A nanobody against a DUF6894 domain-containing protein

The most distinctive residue of this binding site is an isoleucine, a hydrophobic side chain on a strand within a surface rich in acids. It belongs to a DUF6894 domain-containing protein from Rhizobium sp. BK313, and the binder is a nanobody, a single antibody domain that reaches its target mainly through loops called CDRs. Structures and binding changes alike were computed by a model that scores predicted interfaces; nothing here was measured.

Target sequence: MTKVFFTTTDKDGVIVGDTGYDYPDLIAAIAQAKATLAEMASDNIPLQAGDVLSVSIENVRRDTVATMRLVFQIEFPTSAV
Starting nanobody sequence: QVQLVESGGGLVQAGGSLRLSCAASRSTRIPQSMGWYRQAPGKQRELVADISSSGVTAYADSVKGRFTIARDNAKNTAYLQMNSLKPEDTAVYYCNALFFRSKELSLWGQGTQVTVSS

Modelled complex:
């Protein structure tokens, strides 16, 4: 078991989790972070070009051990105005 | 960073009233739920009242009929009206806000002392 903290960042602000939670391993914690990212993406619809959503995983020392990001982009042909 | 800003505690005589406030600052995200827990010395933290973003409320049996929770989503603020206060209501009251379906992303306020004297 490993205890981790989560931090989210989106256009609405930064939420730094203040309670640690136990997971079997980092892979299990990443699965929870992916679920949270999906919820964030749904809550931020419509997305705008350049939007970045992130979830960071921190250990008990508050060191970041993983960060997952979703980036929304709109790409136009170079000949467009 | 999002912070919960609490106010409204203090010292009051039995039978009196207090109103606690908890605002989620530096965020436009509306919490899915907000509420208060309380902890008296030597006791475990217990739920007092909770309110969902849609207005569904829950109360501890010990406070039903005396306490009322409400929220103003435009101000991102919850309020706990505490009437008919008793000495046994003496505790530190902690605001809690749940921003996602997972509890792992909830926040806690710093705590507000409520003291009810006889």
């Amino acid at each position: 078991m490993t205890k981790v903290f989560f931090t989210t960042t989106d256009k609405d602000g930064v939420i730094v989790g203040d309670t640690g939670y136990d997971y079997p391993d980092l892979i299990a914690a990443i699965a929870q972070a992916k679920a949270t990212l999906a919820e964030m993406a749904s809550d931020n619809i419509p997305l705008q070009a350049g939007d970045v959503l992130s979830v960071s995983i921190e250990n008990v020392r508050r060191d970041t051990v993983a960060t997952m990001r979703l980036v929304f982009q709109i790409e136009f042909p170079t000949s467009a105005v | 960073q999002v912070q919960l800003v609490e106010s409204g505690g203090g010292l009051v005589q039995a039978g009196g009233s207090l109103r606690l406030s908890c605002a989620a600052s530096r965020s436009t995200r509306i919490p899915q739920s907000m509420g208060w827990y309380r902890q008296a010395p030597g006791k475990q933290r217990e739920l007092v009242a909770d309110i969902s973003s849609s207005g569904v409320t829950a109360y501890a049996d010990s406070v039903k009929g005396r306490f009322t929770i409400a929220r103003d989503n435009a101000k991102n603020t919850a309020y706990l009206q505490m009437n008919s206060l008793k000495p046994e209501d003496t505790a530190v009251y902690y605001c809690n806000a749940l921003f996602f379906r997972s509890k792992e992303l909830s926040l806690w306020g710093q705590g507000t002392q409520v003291t009810v004297s006889s």

Residues are numbered sequentially along each chain. The isoleucine is target Ile15. Around it the site offers the acids Asp10, Asp12, Asp18, Glu39 and Asp43, the hydrophobic Phe6 and Met40, and the polar Thr8, Thr19 and Thr36. The starting nanobody met them with CDR1, CDR3 and a few framework residues. Each trial below was compared with the current lead, the best design so far.

1. Trial 1 made the mutation Leu98Ile in CDR3, and it was predicted to be neutral, so the lead stayed as it was. Neither side chain had a steady contact with the target. Small shifts appeared nearby, such as binder Leu105 reaching target Ile15. Leucine and isoleucine are alike in size and greasiness, which probably explains the small effect.

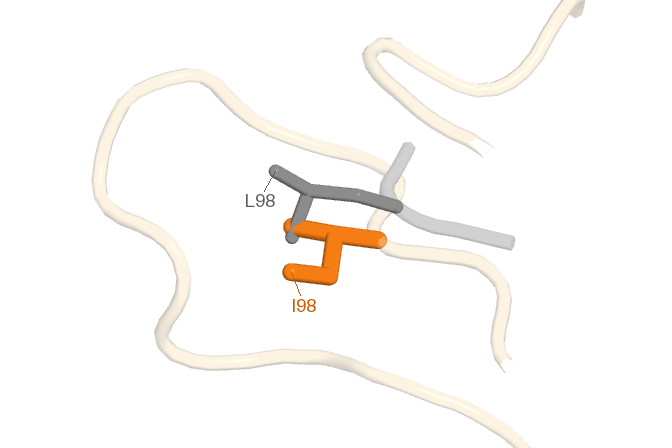
Close-up of Leu98Ile, with the old side chain in gray and the new one in orange; no target residue is close enough to be drawn. Each close-up shows one of several predicted models, with close polar atoms joined by dashes; some don't hold up in repeat predictions, and the text doesn't count them.

2. Trial 2 tested Phe99Gly, also in CDR3. The variant was predicted to bind worse, and the mutation was dropped. In the lead, Phe99 rested against target Ile15. Glycine has no side chain to cover that hydrophobic residue, a likely reason for the loss, and the model found no placement for the variant that it trusted.

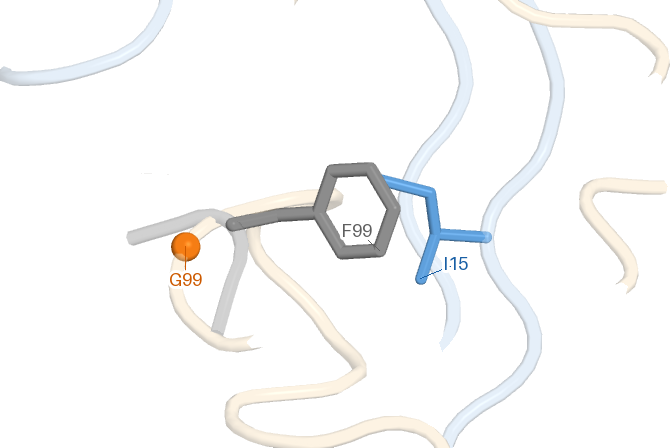
Close-up of Phe99Gly near target Ile15, with the variant laid onto the earlier design's pose.

3. Trial 3 combined Arg29Ser in CDR1 with Leu105Gln in CDR3. Together they were expected to reduce affinity, and the lead was kept. Arg29 had formed salt bridges with target Asp10 and Asp43, while Leu105 had packed against Phe6, Thr8 and Thr36. The pair gave up a positive charge and a hydrophobic side chain, and either loss could be responsible. The variant's pose was uncertain.

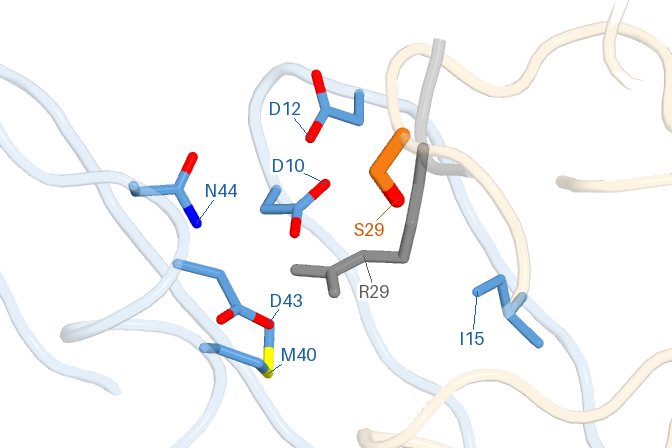
Close-up of Arg29Ser near target Asp10, Asp12 and Asp43, with the variant laid onto the earlier design's pose.

4. Trial 4 made Thr28Ser in CDR1, with a predicted effect close to nil; the lead did not change. Thr28 had bonded to target Asp12 twice, once between backbones and once through its side chain. Ser28 kept only the side-chain hydrogen bond. Both residues carry a hydroxyl group, which may be what mattered here.

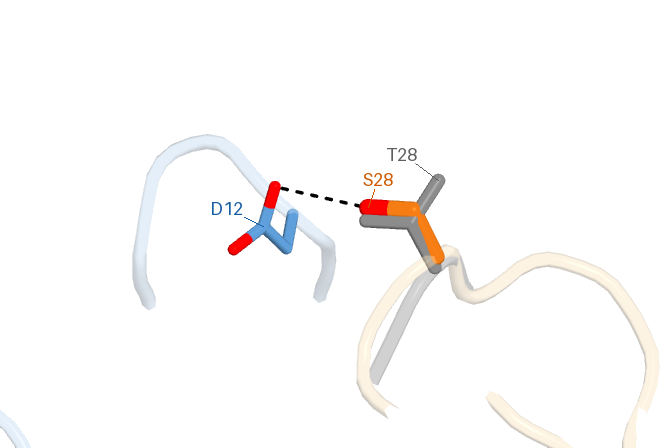
Close-up of Thr28Ser beside target Asp12.

5. Trial 5 paired Ser27Met in CDR1 with Arg101Trp in CDR3, and the double mutant was less likely to bind, by the model. The lead stood. Ser27 had hydrogen-bonded through its side chain to the backbone of target Asp12. Arg101 had formed a salt bridge with target Glu39, along with a hydrogen bond from its own backbone. Tryptophan cannot replace arginine's positive charge, a plausible cause, but the pair does not separate the two effects, and no reliable pose emerged.

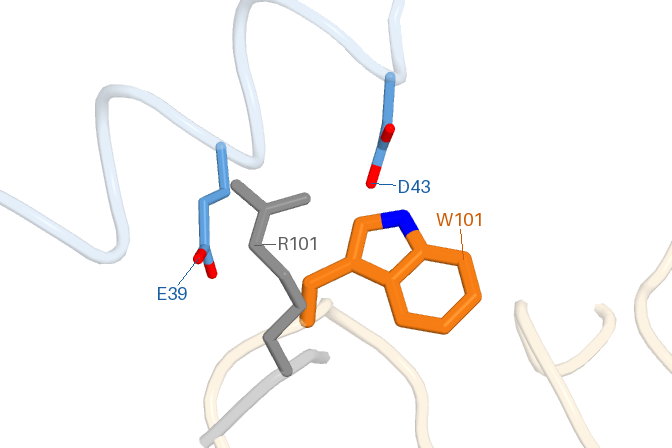
Close-up of Arg101Trp near target Glu39 and Asp43.

6. Trial 6 joined Ser102Thr + Leu107Lys, both in CDR3. The pair was predicted to be beneficial and became the new lead. Ser102 had made only marginal contact with target Gln32; Thr102 packed against Ala35 and hydrogen-bonded to Thr36, while its backbone bonded to Glu39. Leu107 had packed on Ile15; Lys107 kept that contact and added a salt bridge with Asp18 and a hydrogen bond to the backbone of Val16. The added polar contacts may have helped, but the credit cannot be divided.

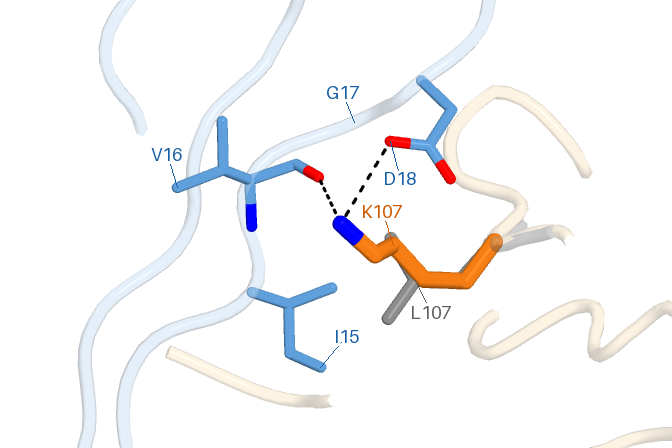
Close-up of Leu107Lys near target Ile15, Val16 and Asp18.

7. Trial 7 brought together Ser27Gly in CDR1 and Phe99Leu in CDR3. This combination was predicted to bind far worse, so neither mutation was carried forward. It put at risk the side-chain bond from Ser27 to the backbone of target Asp12 and the packing of Phe99 on Ile15. Leucine is hydrophobic but not aromatic, which may have counted against it; the glycine could equally have contributed. The model could not place either new residue with confidence.

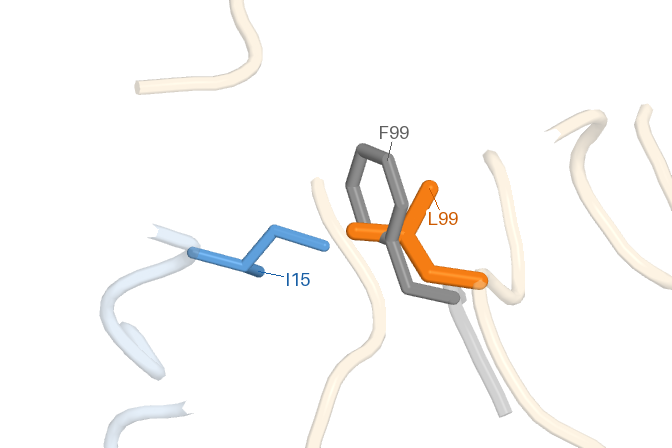
Close-up of Phe99Leu near target Ile15.

8. Trial 8 changed Ser106Asp in CDR3. It was expected to enhance affinity and was taken into the lead. The contacts at this position read the same before and after: a backbone-to-backbone hydrogen bond with target Asp18 and a side-chain bond to Thr19. Elsewhere, binder Leu105 reached Thr7 and Trp108 gained a hydrogen bond to Thr19. These modest gains do not clearly explain the result, especially as the new acid sits near another acid.

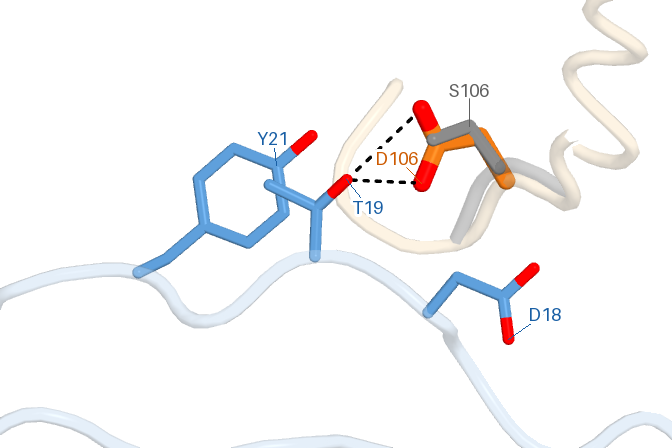
Close-up of Ser106Asp near target Asp18, Thr19 and Tyr21.

9. Trial 9 made Leu105Val in CDR3, and the variant was more likely to bind, by the model; it became the current lead. Leu105 had touched target Phe6, Thr7, Thr8, Ile15 and Gly17, whereas Val105 packed only on Thr8 and Ile15. The improvement therefore did not come from a longer list of contacts. Perhaps the smaller hydrophobic side chain simply fitted this spot more comfortably.

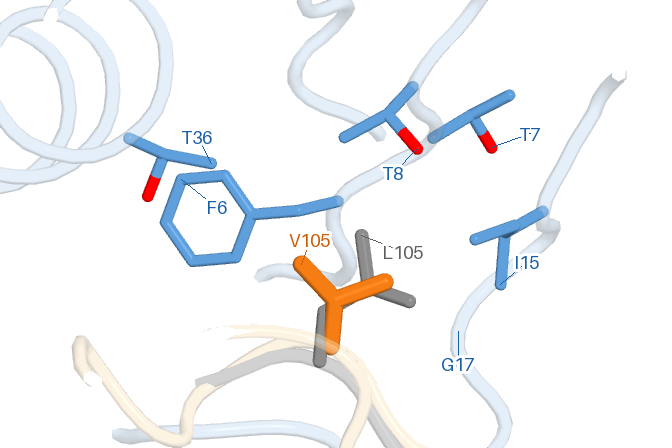
Close-up of Leu105Val near target Phe6, Thr8 and Ile15.

10. Trial 10 returned to CDR3 position 98 with Leu98Pro, which was predicted to be strongly deleterious. The lead was retained. Leu98 had no steady contact with the target, so no direct contact was there to lose. Proline restricts the backbone, and it may have disturbed the shape of the loop that carries its neighbors. The variant had no dependable pose.

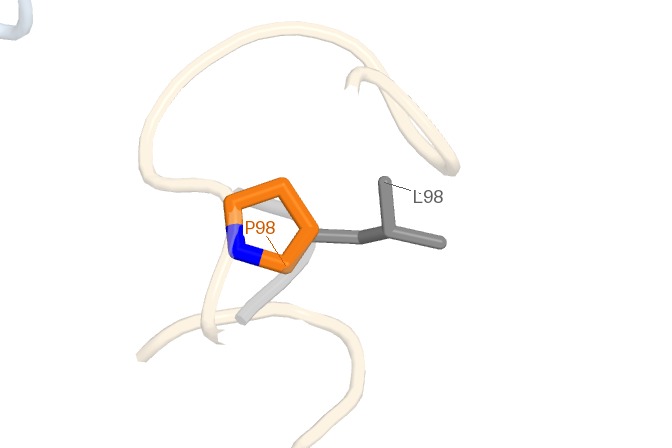
Close-up of Leu98Pro, with the variant laid onto the earlier design's pose; no target residue is close enough to be drawn.

11. Trial 11 made Arg101Gln in CDR3, and a large drop in affinity was predicted, leaving the lead unchanged. Arg101 had paired with target Glu39 through a salt bridge, packing and a backbone hydrogen bond. Glutamine is polar but uncharged, so it could not keep the salt bridge, the likeliest reason for the drop. Again the predicted placement could not be trusted.

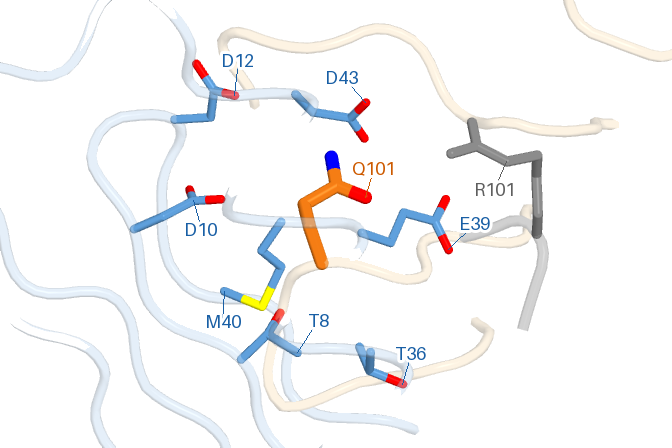
Close-up of Arg101Gln near target Glu39 and Asp43, with the variant laid onto the earlier design's pose.

12. Trial 12 tried Gln32Ala in CDR1. Predicted binding was essentially unchanged, and the mutation was not adopted. Gln32 had bonded to target Glu39 in the starting design, but in the current lead it held no steady contact, and Ala32 held none either. With little at stake at the interface, a neutral result was unsurprising.

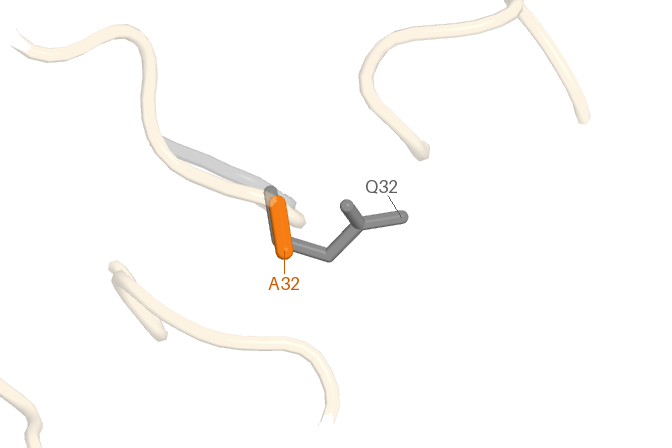
Close-up of Gln32Ala; no target residue is close enough to be drawn.

13. Trial 13 combined Ser33Tyr in CDR1 with Glu104Asn in CDR3. The pair was predicted to bind far better and became the new lead. Position 33 touched nothing on the target before or after. Glu104 had packed on Phe6, Tyr21 and Gln32 and bonded to Gln32 and Thr36; Asn104 kept the packing on Phe6 and Gln32 and the bond to Thr36. Removing a negative charge from an acid-rich site may have helped, but the contacts do not account for so large a gain, and Tyr33's share is unknown.

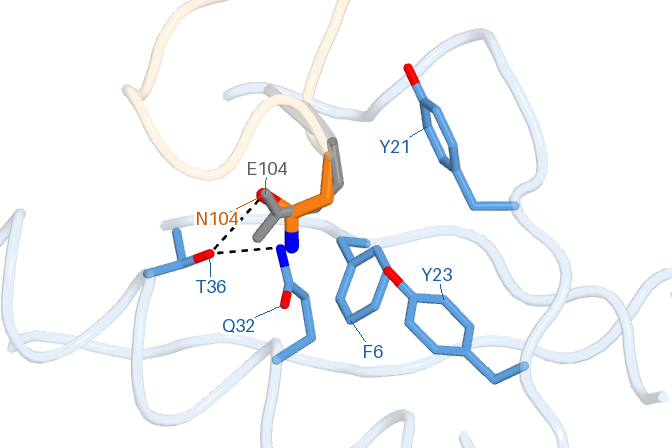
Close-up of Glu104Asn near target Phe6, Tyr21, Gln32 and Thr36.

14. Trial 14 made Val105Phe in CDR3. The model expected it to reduce affinity severely, and the lead held. Val105 had packed on target Thr8 and Ile15; Phe105 touched Phe6, Thr7, Thr8 and Thr36 but no longer Ile15. Binder Asp106 also lost its bond to the backbone of Asp18 and its packing on Thr19. The ring was probably too large for this spot.

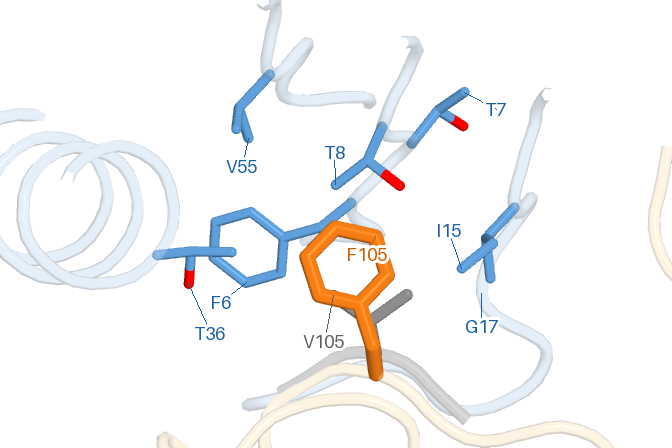
Close-up of Val105Phe near target Phe6, Thr8, Ile15 and Thr36.

15. Trial 15 joined Asp106Ser + Lys107Phe in CDR3, a pair predicted to be highly deleterious and so set aside. Ser106 still bonded to target Thr19 and added Tyr21, but lost its bonds with Asp18. Phe107 packed on Ile15, Val16 and Asp18 without the salt bridge Lys107 had made. Framework Val2 also lost its contacts with Val14 and Ile15. That wider loosening may explain the result, though not which mutation caused it.

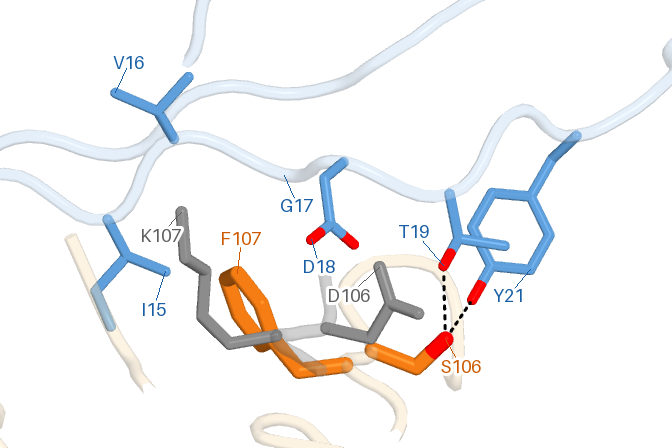
Close-up of Asp106Ser + Lys107Phe near target Ile15, Val16, Asp18 and Thr19.

16. Trial 16 placed a tyrosine in CDR3 with Arg101Tyr, and the outcome was a far weaker predicted binder. The lead remained. Arg101's salt bridge, packing and backbone bond had all centred on target Glu39. Tyrosine is aromatic and can hydrogen-bond, but it normally carries no positive charge to answer that acid, a probable reason. The model settled on no firm pose.

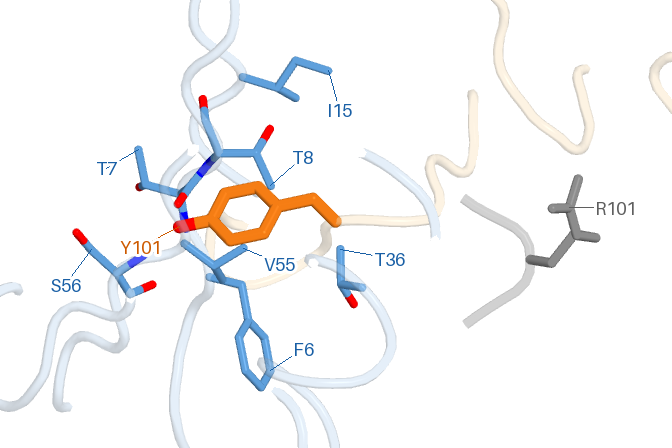
Close-up of Arg101Tyr near target Thr8, Ile15 and Thr36, with the variant laid onto the earlier design's pose.

17. Trial 17 combined Thr28Ser in CDR1 with Lys107Leu in CDR3, and together they were predicted to be neutral; the lead was unchanged. Ser28 kept the side-chain bond to target Asp12. Leu107 kept its packing on Ile15 but gave up the salt bridge with Asp18 and the bond to Val16's backbone. Its hydrophobic contact may have been enough to compensate.

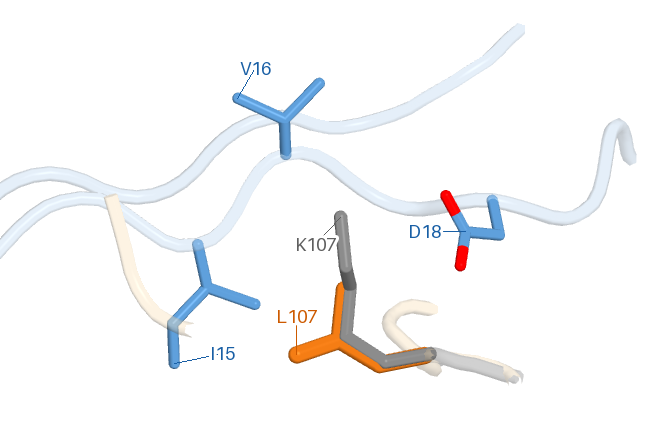
Close-up of Lys107Leu near target Ile15, Val16 and Asp18.

18. Trial 18 made Ser27Ala in CDR1, which left predicted affinity about where it was, so the lead stood. Ser27's side-chain bond to the backbone of target Asp12 disappeared, as did a backbone bond between binder Val2 and target Val14. The model seems to give these bonds little weight.

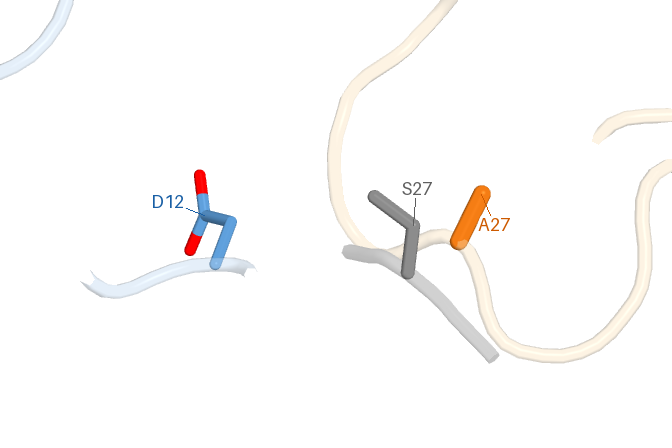
Close-up of Ser27Ala beside target Asp12.

The best design overall was the lead set in trial 13. It carried Ser33Tyr, Ser102Thr, Glu104Asn, Leu105Val, Ser106Asp and Leu107Lys, and was predicted to bind far better than the starting nanobody, through a confidently modelled interface.

Final nanobody sequence: QVQLVESGGGLVQAGGSLRLSCAASRSTRIPQYMGWYRQAPGKQRELVADISSSGVTAYADSVKGRFTIARDNAKNTAYLQMNSLKPEDTAVYYCNALFFRTKNVDKWGQGTQVTVSS

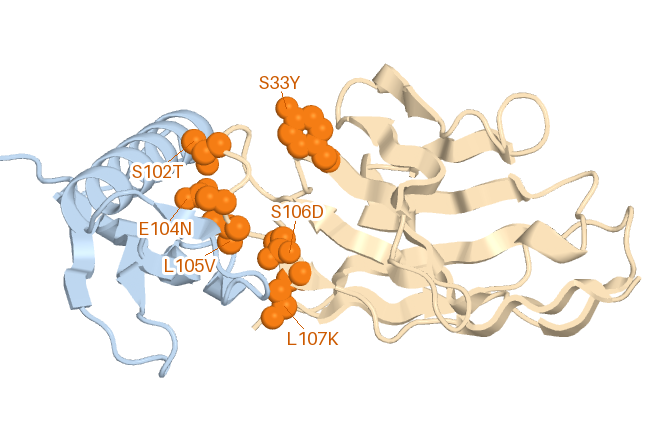
The whole final complex, with the target in pale blue, the binder in pale orange and the side chains that differ from the start as orange spheres.

What does this target want from a binder? The predictions favor, most firmly, a positive charge at binder position 101 to answer target Glu39: glutamine and tyrosine each failed there alone, and tryptophan failed in a pair. They favor an aromatic Phe99 against Ile15, since glycine was worse alone and leucine far worse alongside a second mutation. Position 105 calls for a compact hydrophobic side chain: valine outranked leucine, phenylalanine was much too large, and glutamine fared poorly in a pair. Aspartate suits position 106, though the contacts do not show why. Asn104 with Tyr33, and Thr102 with Lys107, were favored as pairs, so their separate merits remain open; leucine at 107 was also tolerated beside Ser28. Arg29 matches Asp10 and Asp43 in charge, but was tested only in combination. Positions 27, 28 and 32 accepted small changes. Proline at 98 is best avoided, even though that position does not touch the target.